# A nanobody against a Stenotrophomonas Lrp/AsnC family regulator

The surface covered by this nanobody lies on an Lrp/AsnC family transcriptional regulator from an unclassified Stenotrophomonas. A helix runs beside a pair of strands, presenting acidic side chains among leucines and a tyrosine.

Target sequence: MSLVMVLEIESGVTLDNVAQTLRTLEATIDRNRFIRGGLLPGSKCGFGLKVHPVSVPVRTRHVHVEWEVGLTMTFHFRAAYMLDSLTDIYALIELFAEQHRHRFVLSFQYERVYAVRDEAGLDLVWKIS

Starting binder: EVQLVESGGGLVQPGGSLRLSCAASGRNFNFPVMAWYRQAPGKGRELVAGIYIGGRTKYADSVKGRFTISRDNAKNTLYLQMNSLRPEDTAVYYCAASKKVYSGGGQWNVENMDYWGQGTLVTVSS

Predicted complex (target, then binder):
């Protein structure tokens, strides 16, 4: 069974911002999932990027924020690799939160919130298990 | 209510090894950051090692190559493997956790750790 996690990032974010984080993650973590296409086709956890030329409201259920989404990342993985995939996704978003100030929401298919980034920092709101 | 409970401290000879554990309970989510600090008599608390939920680590220079921090996110448990122990490693070791990843530095300042364990004593002596 394939699962999807969604990262909605505040408008003003660029592809270069995301690319910087991906490059740093590649250099910081001694794993080759991202390096060898961990978030690309042919890996256990693929990702897609969607730039919103006109910002859109946050779609995630029960999230009420004033900011709008400029870029959406989707992460695809098989249920058997859930823990490893979430660990990689968390590594990405914690590094992104360190490098950039954009707010964001990570959710399972826009339904269950896993993480929220505000001006004060990144909070995890769901247990990996 | 969040609780951090350390275990695994004790008396060991120089060159020996110990493994510290810290069990986190009281919330249904993982901490983005966890860390080990230590405090020797008459000194302040200092970072020993830190780890992000995604696996990125930081070590104090004095322990690099000898200590390994790890975490089991499914169990919400933090570990410190201490090898090649020296008398100067004698201290009370504290488990700490933060609710947030901070931008702009200062992540490892003691004031940015939201939760602390009670500590476990490690004594390295012949």
């Amino acid at each position: 069974m394939s699962l999807v996690m969604v990262l909605e990032i505040e408008s003003g974010v660029t592809l270069d911002n995301v690319a910087q984080t991906l490059r740093t993650l590649e250099a910081t973590i001694d794993r080759n999932r991202f390096i060898r296409g961990g978030l690309l086709p042919g890996s256990k956890c693929g990702f897609g990027l969607k730039v919103h030329p006109v910002s859109v409201p946050v779609r995630t259920r029960h999230v009420h924020v004033e900011w709008e989404v400029g870029l959406t990342m989707t992460f695809h993985f098989r249920a058997a690799y859930m823990l490893d995939s979430l660990t990689d996704i968390y590594a990405l978003i914690e590094l992104f939160a360190e490098q950039h100030r954009h707010r964001f929401v990570l959710s399972f298919q826009y339904e269950r919130v896993y993480a929220v980034r505000d001006e004060a920092g990144l909070d995890l709101v769901w247990k990996i298990s | 209510e969040v609780q951090l409970v350390e275990s695994g401290g004790g008396l060991v000879q120089p060159g020996g090894s110990l493994r510290l554990s810290c069990a986190a309970s009281g919330r249904n989510f993982n901490f983005p950051v966890m860390a080990w600090y230590r405090q020797a008599p008459g000194k302040g608390r200092e970072l020993v090692a830190g780890i992000y939920i995604g696996g990125r680590t930081k070590y104090a220079d004095s322990v690099k190559g000898r200590f390994t921090i790890s975490r089991d996110n499914a169990k919400n448990t933090l570990y410190l493997q201490m090898n090649s122990l020296r008398p100067e490693d004698t201290a009370v070791y504290y488990c700490a956790a933060s609710k947030k990843v901070y931008s702009g530095g200062g992540q490892w300042n003691v004031e940015n750790m939201d939760y602390w364990g009670q500590g476990t004593l490690v004594t390295v002596s012949s």

All structures here are computed, so every effect on binding is a prediction rather than a measurement. Numbering is sequential along each chain and follows no antibody scheme.

Initially, the binder's CDR1 loop lies against target L124, K127 and I128. CDR2 meets the target helix at Y90, E94, L95 and E98, while CDR3 reaches the target segment from D118 to D123. Each mutant is compared with the baseline, the best design so far.

## F31->D and I53->M

With F31->D and I53->M applied, predicted binding is greatly reduced. Binder F31 only grazes target L124, whereas binder I53 rests against target Y90, L124 and I128. The mutant has no reliable pose. A charge near this hydrophobic patch or a more flexible chain within it could be responsible. Neither replacement is kept.

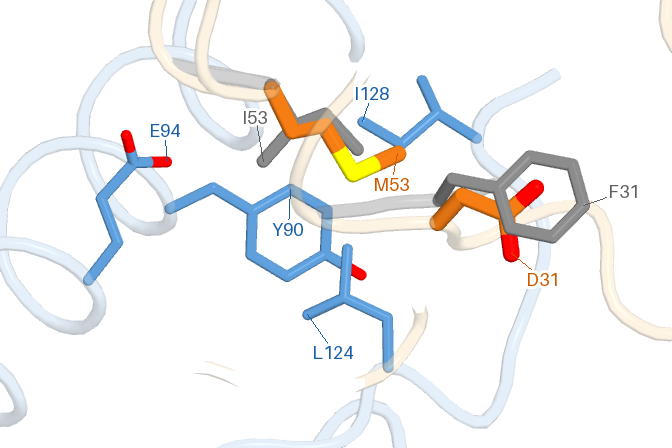
F31->D and I53->M on the baseline pose, with old side chains gray, new ones orange, and target Y90, E94, L124 and I128 blue. Throughout, dashed lines are the polar contacts of just the one model drawn; only those that persist from model to model count as bonds in the text.

## K99->E

A single change is made to the binder: K99->E. The predicted outcome is a steep decline. K99, in CDR3, barely reaches target L122 and D123, and the mutant cannot be placed confidently. Such light contact explains little, but reversing a charge near target D123 plausibly introduces repulsion. Lysine stays.

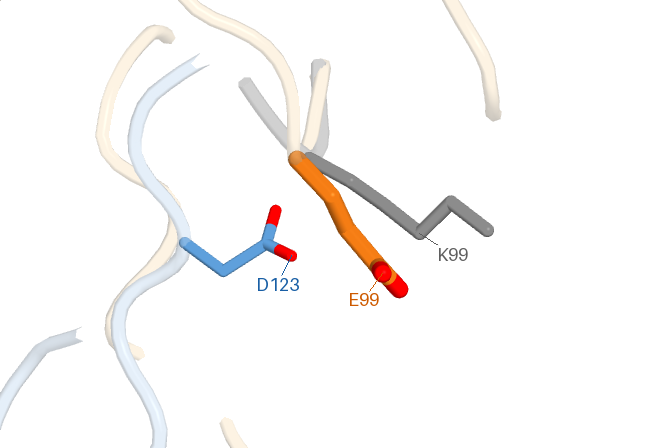
K99->E on the baseline pose, beside target D123.

## F29->V and Y102->N

For F29->V with Y102->N, the computed call is worse. Binder F29 skims target L124 through K127, and binder Y102 brushes target E98 and A120. No dependable pose emerges with the smaller side chains. Either ring may help shape its loop, though the contacts do not establish this. The baseline stands.

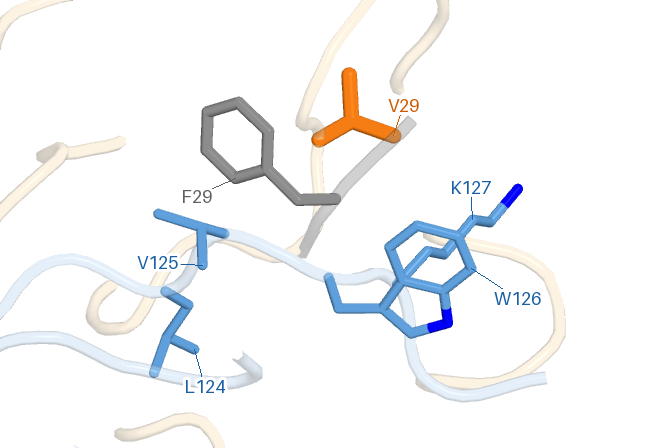
F29->V on the baseline pose, along target L124 through K127.

## I53->K and G54->K

With I53->K and G54->K applied, binding is expected to fall sharply. In the baseline, I53 covers the hydrophobic patch and the G54 backbone hydrogen-bonds to target E94. The mutant's placement is uncertain. Although the helix is acidic, burying charge against target Y90 and L124 may be costly, as may fitting a long chain where glycine sits. Both are discarded.

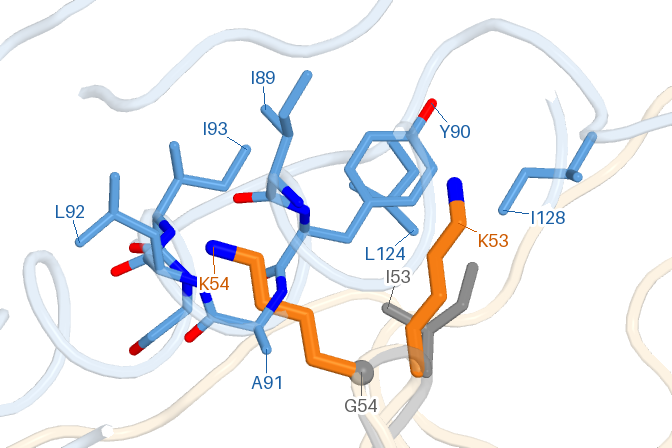
I53->K and G54->K on the baseline pose, near target Y90, A91, E94 and L124.

## N28->Q and K99->Y

The binder receives N28->Q and K99->Y. The modelled outcome is a large decline. Binder N28 lightly touches target W126 and K127, as binder K99 does target L122 and D123. The mutant yields no trustworthy pose. Losing lysine is a shared feature with K99->E, but the glutamine cannot be cleared of blame. Neither is retained.

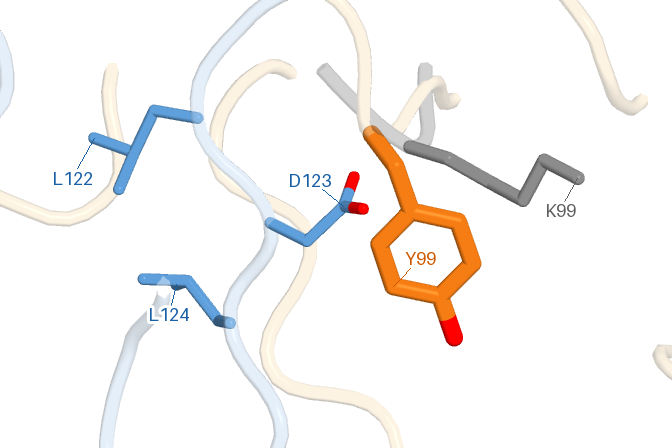
K99->Y on the baseline pose, beside target L122, D123 and L124.

## F29->S and I53->L

For F29->S with I53->L, the prediction is far worse. Serine removes the ring skirting target L124 through K127. Leucine preserves hydrophobicity opposite target Y90, L124 and I128 but moves the side chain's branch point. Without a credible pose, the cause remains open, and the baseline is unchanged.

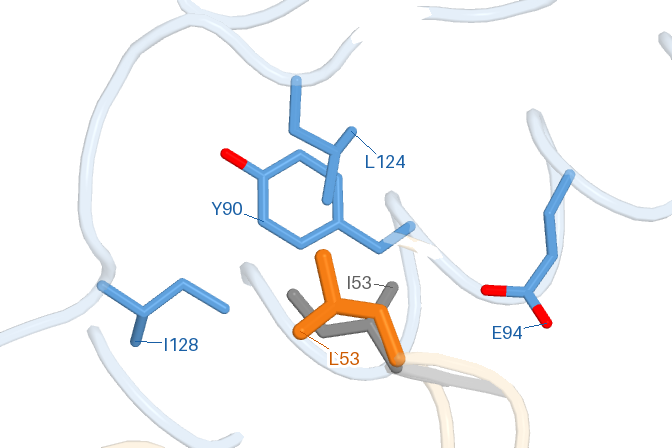
I53->L on the baseline pose, among target Y90, E94, L124 and I128.

## K100->M and Y102->M

With K100->M and Y102->M applied, computed binding is much reduced. Binder K100 forms salt bridges with target D118 and D123 and lies against target A120, while binder Y102 makes only glancing contact. The mutant has no settled pose. Methionine approximates lysine's length without its charge, so lost ion pairing is a reasonable suspect. Both are dropped.

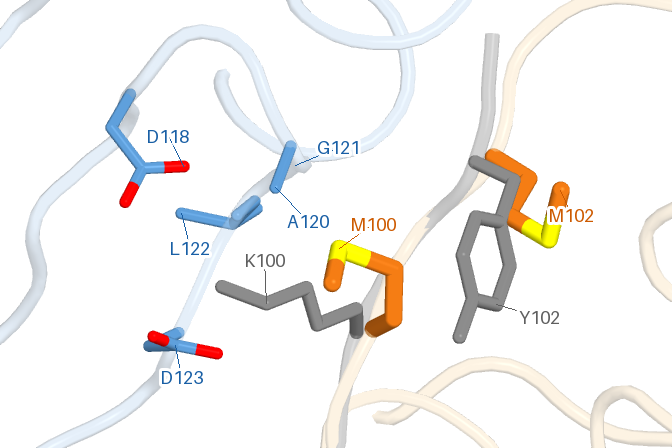
K100->M and Y102->M on the baseline pose, facing target D118, A120 and D123.

## K99->F and K100->N

Adjacent changes are made: K99->F and K100->N. The expected outcome is a severe decline. Both CDR3 lysines give way to neutral residues that cannot form salt bridges with target D118 or D123. No confident placement results, so weaker electrostatic attraction is only an inference. The lysines remain.

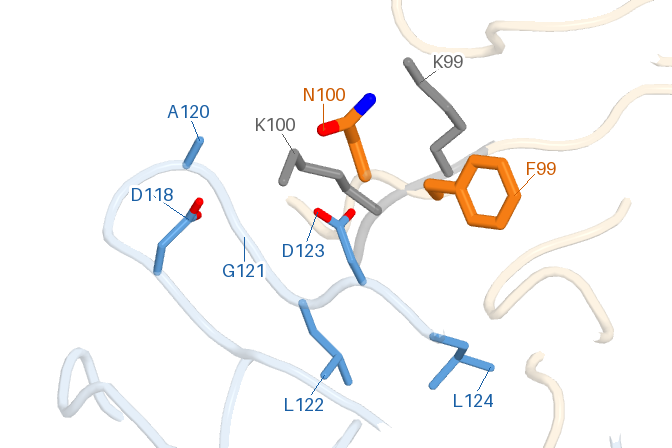
K99->F and K100->N on the baseline pose, near target D118, L122 and D123.

## F29->L and F31->Y

For F29->L with F31->Y, the modelled call is worse. Both binder phenylalanines sit at the fringe of the target strand bearing L124. The replacements are chemically mild, yet the pose becomes uncertain, which these faint contacts do not explain. Neither carries forward.

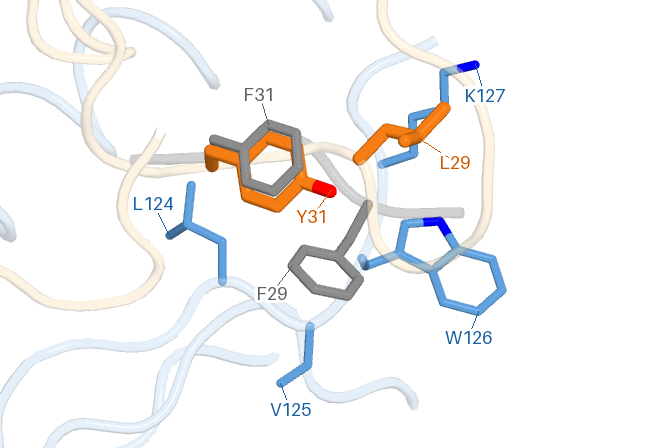
F29->L and F31->Y on the baseline pose, along target L124 through K127.

## I53->Y

With I53->Y applied, predicted binding is enhanced. Tyrosine keeps the packing against target Y90 and L124, gives up target I128, and adds a backbone hydrogen bond to target E94. Elsewhere, binder S103 gains hydrogen bonds to the target backbone at E119 and A120, while binder K100 loses its bridge to target D118. A broad ring may cover the hydrophobic patch better than isoleucine. This mutant becomes the baseline.

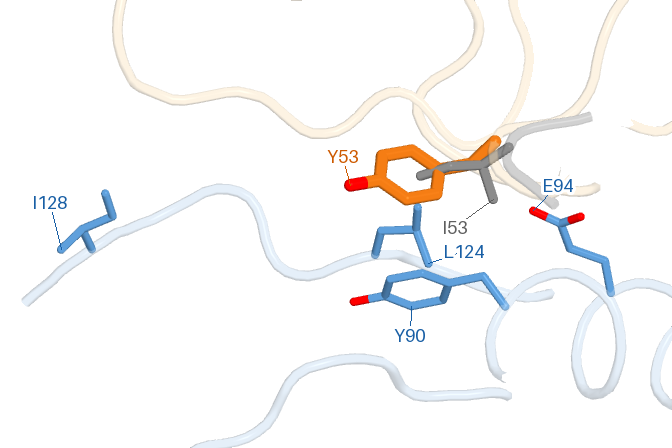
I53->Y with target Y90, E94, L124 and I128.

## G54->A and K100->R

The binder takes G54->A and K100->R. The computed outcome is an improvement. Alanine retains the backbone bond to target E94 and sets its methyl group against target Y90 and A91. Arginine preserves the salt bridge to target D123 and the contact with A120, while trading target L122 for G121.

The pose shifts: binder N30 meets target K127, binder Y52 meets target E98, and binder Y53 hydrogen-bonds to the target I128 backbone, while binder S103 loses its recent hydrogen bonds. Closer packing on the helix may help, but neither replacement can be credited alone. Both enter the baseline.

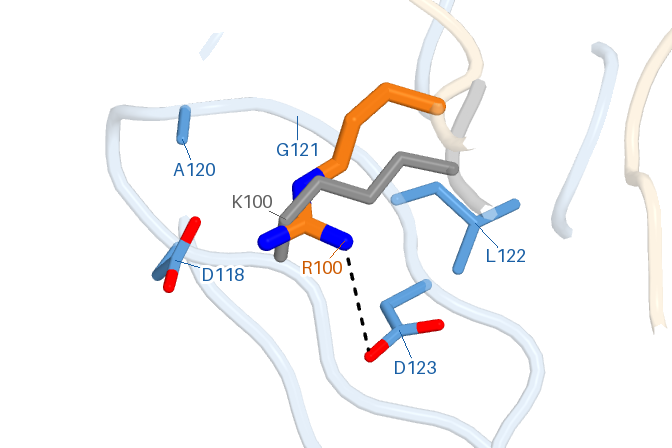
K100->R with target D118 and A120 through D123.

## R100->V and G104->N

For R100->V with G104->N, the predicted call is far worse. Baseline R100 pairs with target D123, and binder G104 just reaches target E98. The mutant adopts a different pose, with its valine on target V63 and its asparagine hydrogen-bonded to target E66. Losing either the charge or glycine's flexibility may disfavor the original site. Both are rejected.

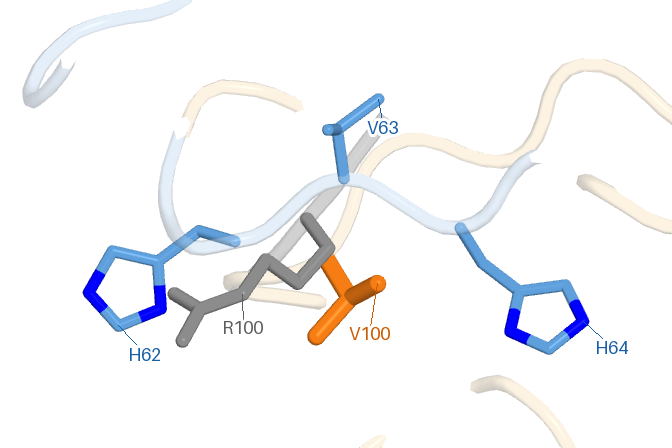
R100->V near target H62, V63 and H64, with the baseline binder laid onto the mutant's pose.

## Y53->F and A54->S

With Y53->F and A54->S applied, modelled binding is enhanced. Phenylalanine keeps the contacts with target Y90, L124 and E94, but loses the packing and hydrogen bond at target I128. Serine retains alanine's contacts and adds a hydrogen bond to target E94. Binder R56 gains packing on target A91 and a salt bridge with E94, while binder N30 leaves target K127. Better pairing around that glutamate plausibly outweighs the losses, although the replacements are not tested separately. Both carry forward.

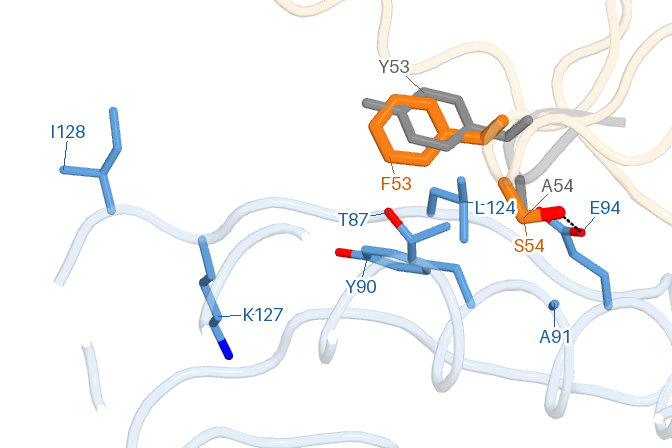
Y53->F and A54->S with target Y90, A91, E94, L124 and I128.

## V101->Y

One change is made: V101->Y. The predicted outcome is a large decline. Like valine, tyrosine lies against target L122 and pairs with its backbone, but contact with target E98 disappears. Binder Y52 and R56 also lose their packing on target E98 and A91, respectively. The larger ring may fit poorly between strand and helix, disturbing CDR2. Valine stays.

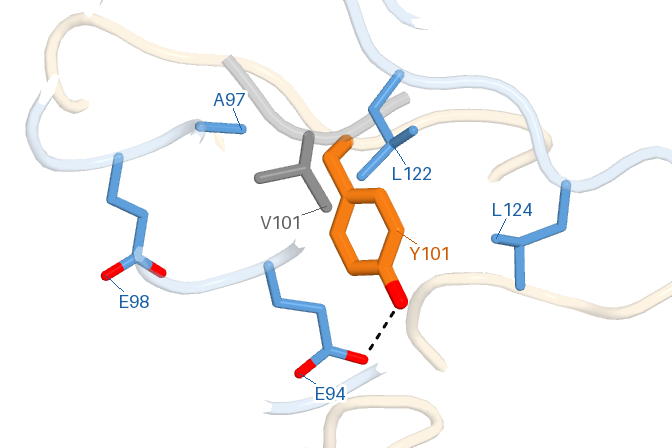
V101->Y with target E94, A97, E98, L122 and L124.

## S54->D and Y102->Q

For S54->D with Y102->Q, the computed call is far worse. Baseline S54 hydrogen-bonds to target E94, and binder Y102 now rests on target A120. The mutant cannot be positioned reliably. Aspartate probably repels the glutamate, though losing the ring may also matter. Neither is adopted.

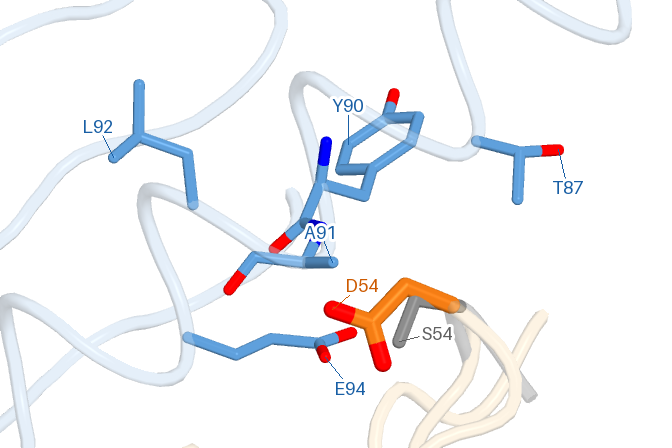
S54->D on the baseline pose, near target T87, Y90, A91 and E94.

## What the target asks of a binder

The best design carries I53->F, G54->S and K100->R relative to the start. It is predicted to bind far better, and its interface is modelled with confidence.

Final binder: EVQLVESGGGLVQPGGSLRLSCAASGRNFNFPVMAWYRQAPGKGRELVAGIYFSGRTKYADSVKGRFTISRDNAKNTLYLQMNSLRPEDTAVYYCAASKRVYSGGGQWNVENMDYWGQGTLVTVSS

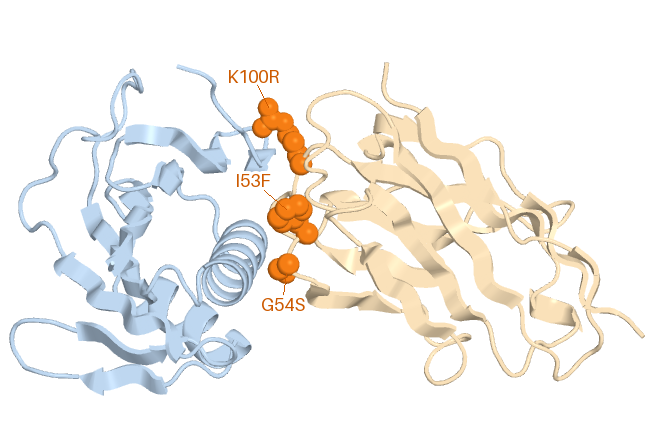
The final complex, with the target pale blue, the binder pale orange, and side chains that differ from the start as orange spheres.

In CDR2, the predictions favor an aromatic ring at binder position 53, against target Y90 and L124. Beside it they favor a small residue at 54, with serine able to hydrogen-bond to target E94. Binder Y52 and R56 complete the pairing with target E94 and E98.

In CDR3, they favor lysine at 99 and a positive side chain at 100, whose salt bridge varies between target D123 and, in the final model, D118. A compact valine at binder position 101 fits against target E98 and L122 while pairing with the L122 backbone. In CDR1, binder N30 and P32 cover target L124.

The clearest things to avoid in the binder are glutamate at 99 and tyrosine at 101, each tested alone. Paired replacements suggest, less firmly, that the predictions also disfavor charge at 53 or 54, a neutral residue at 100, and loss of the rings at 29, 31 and 102.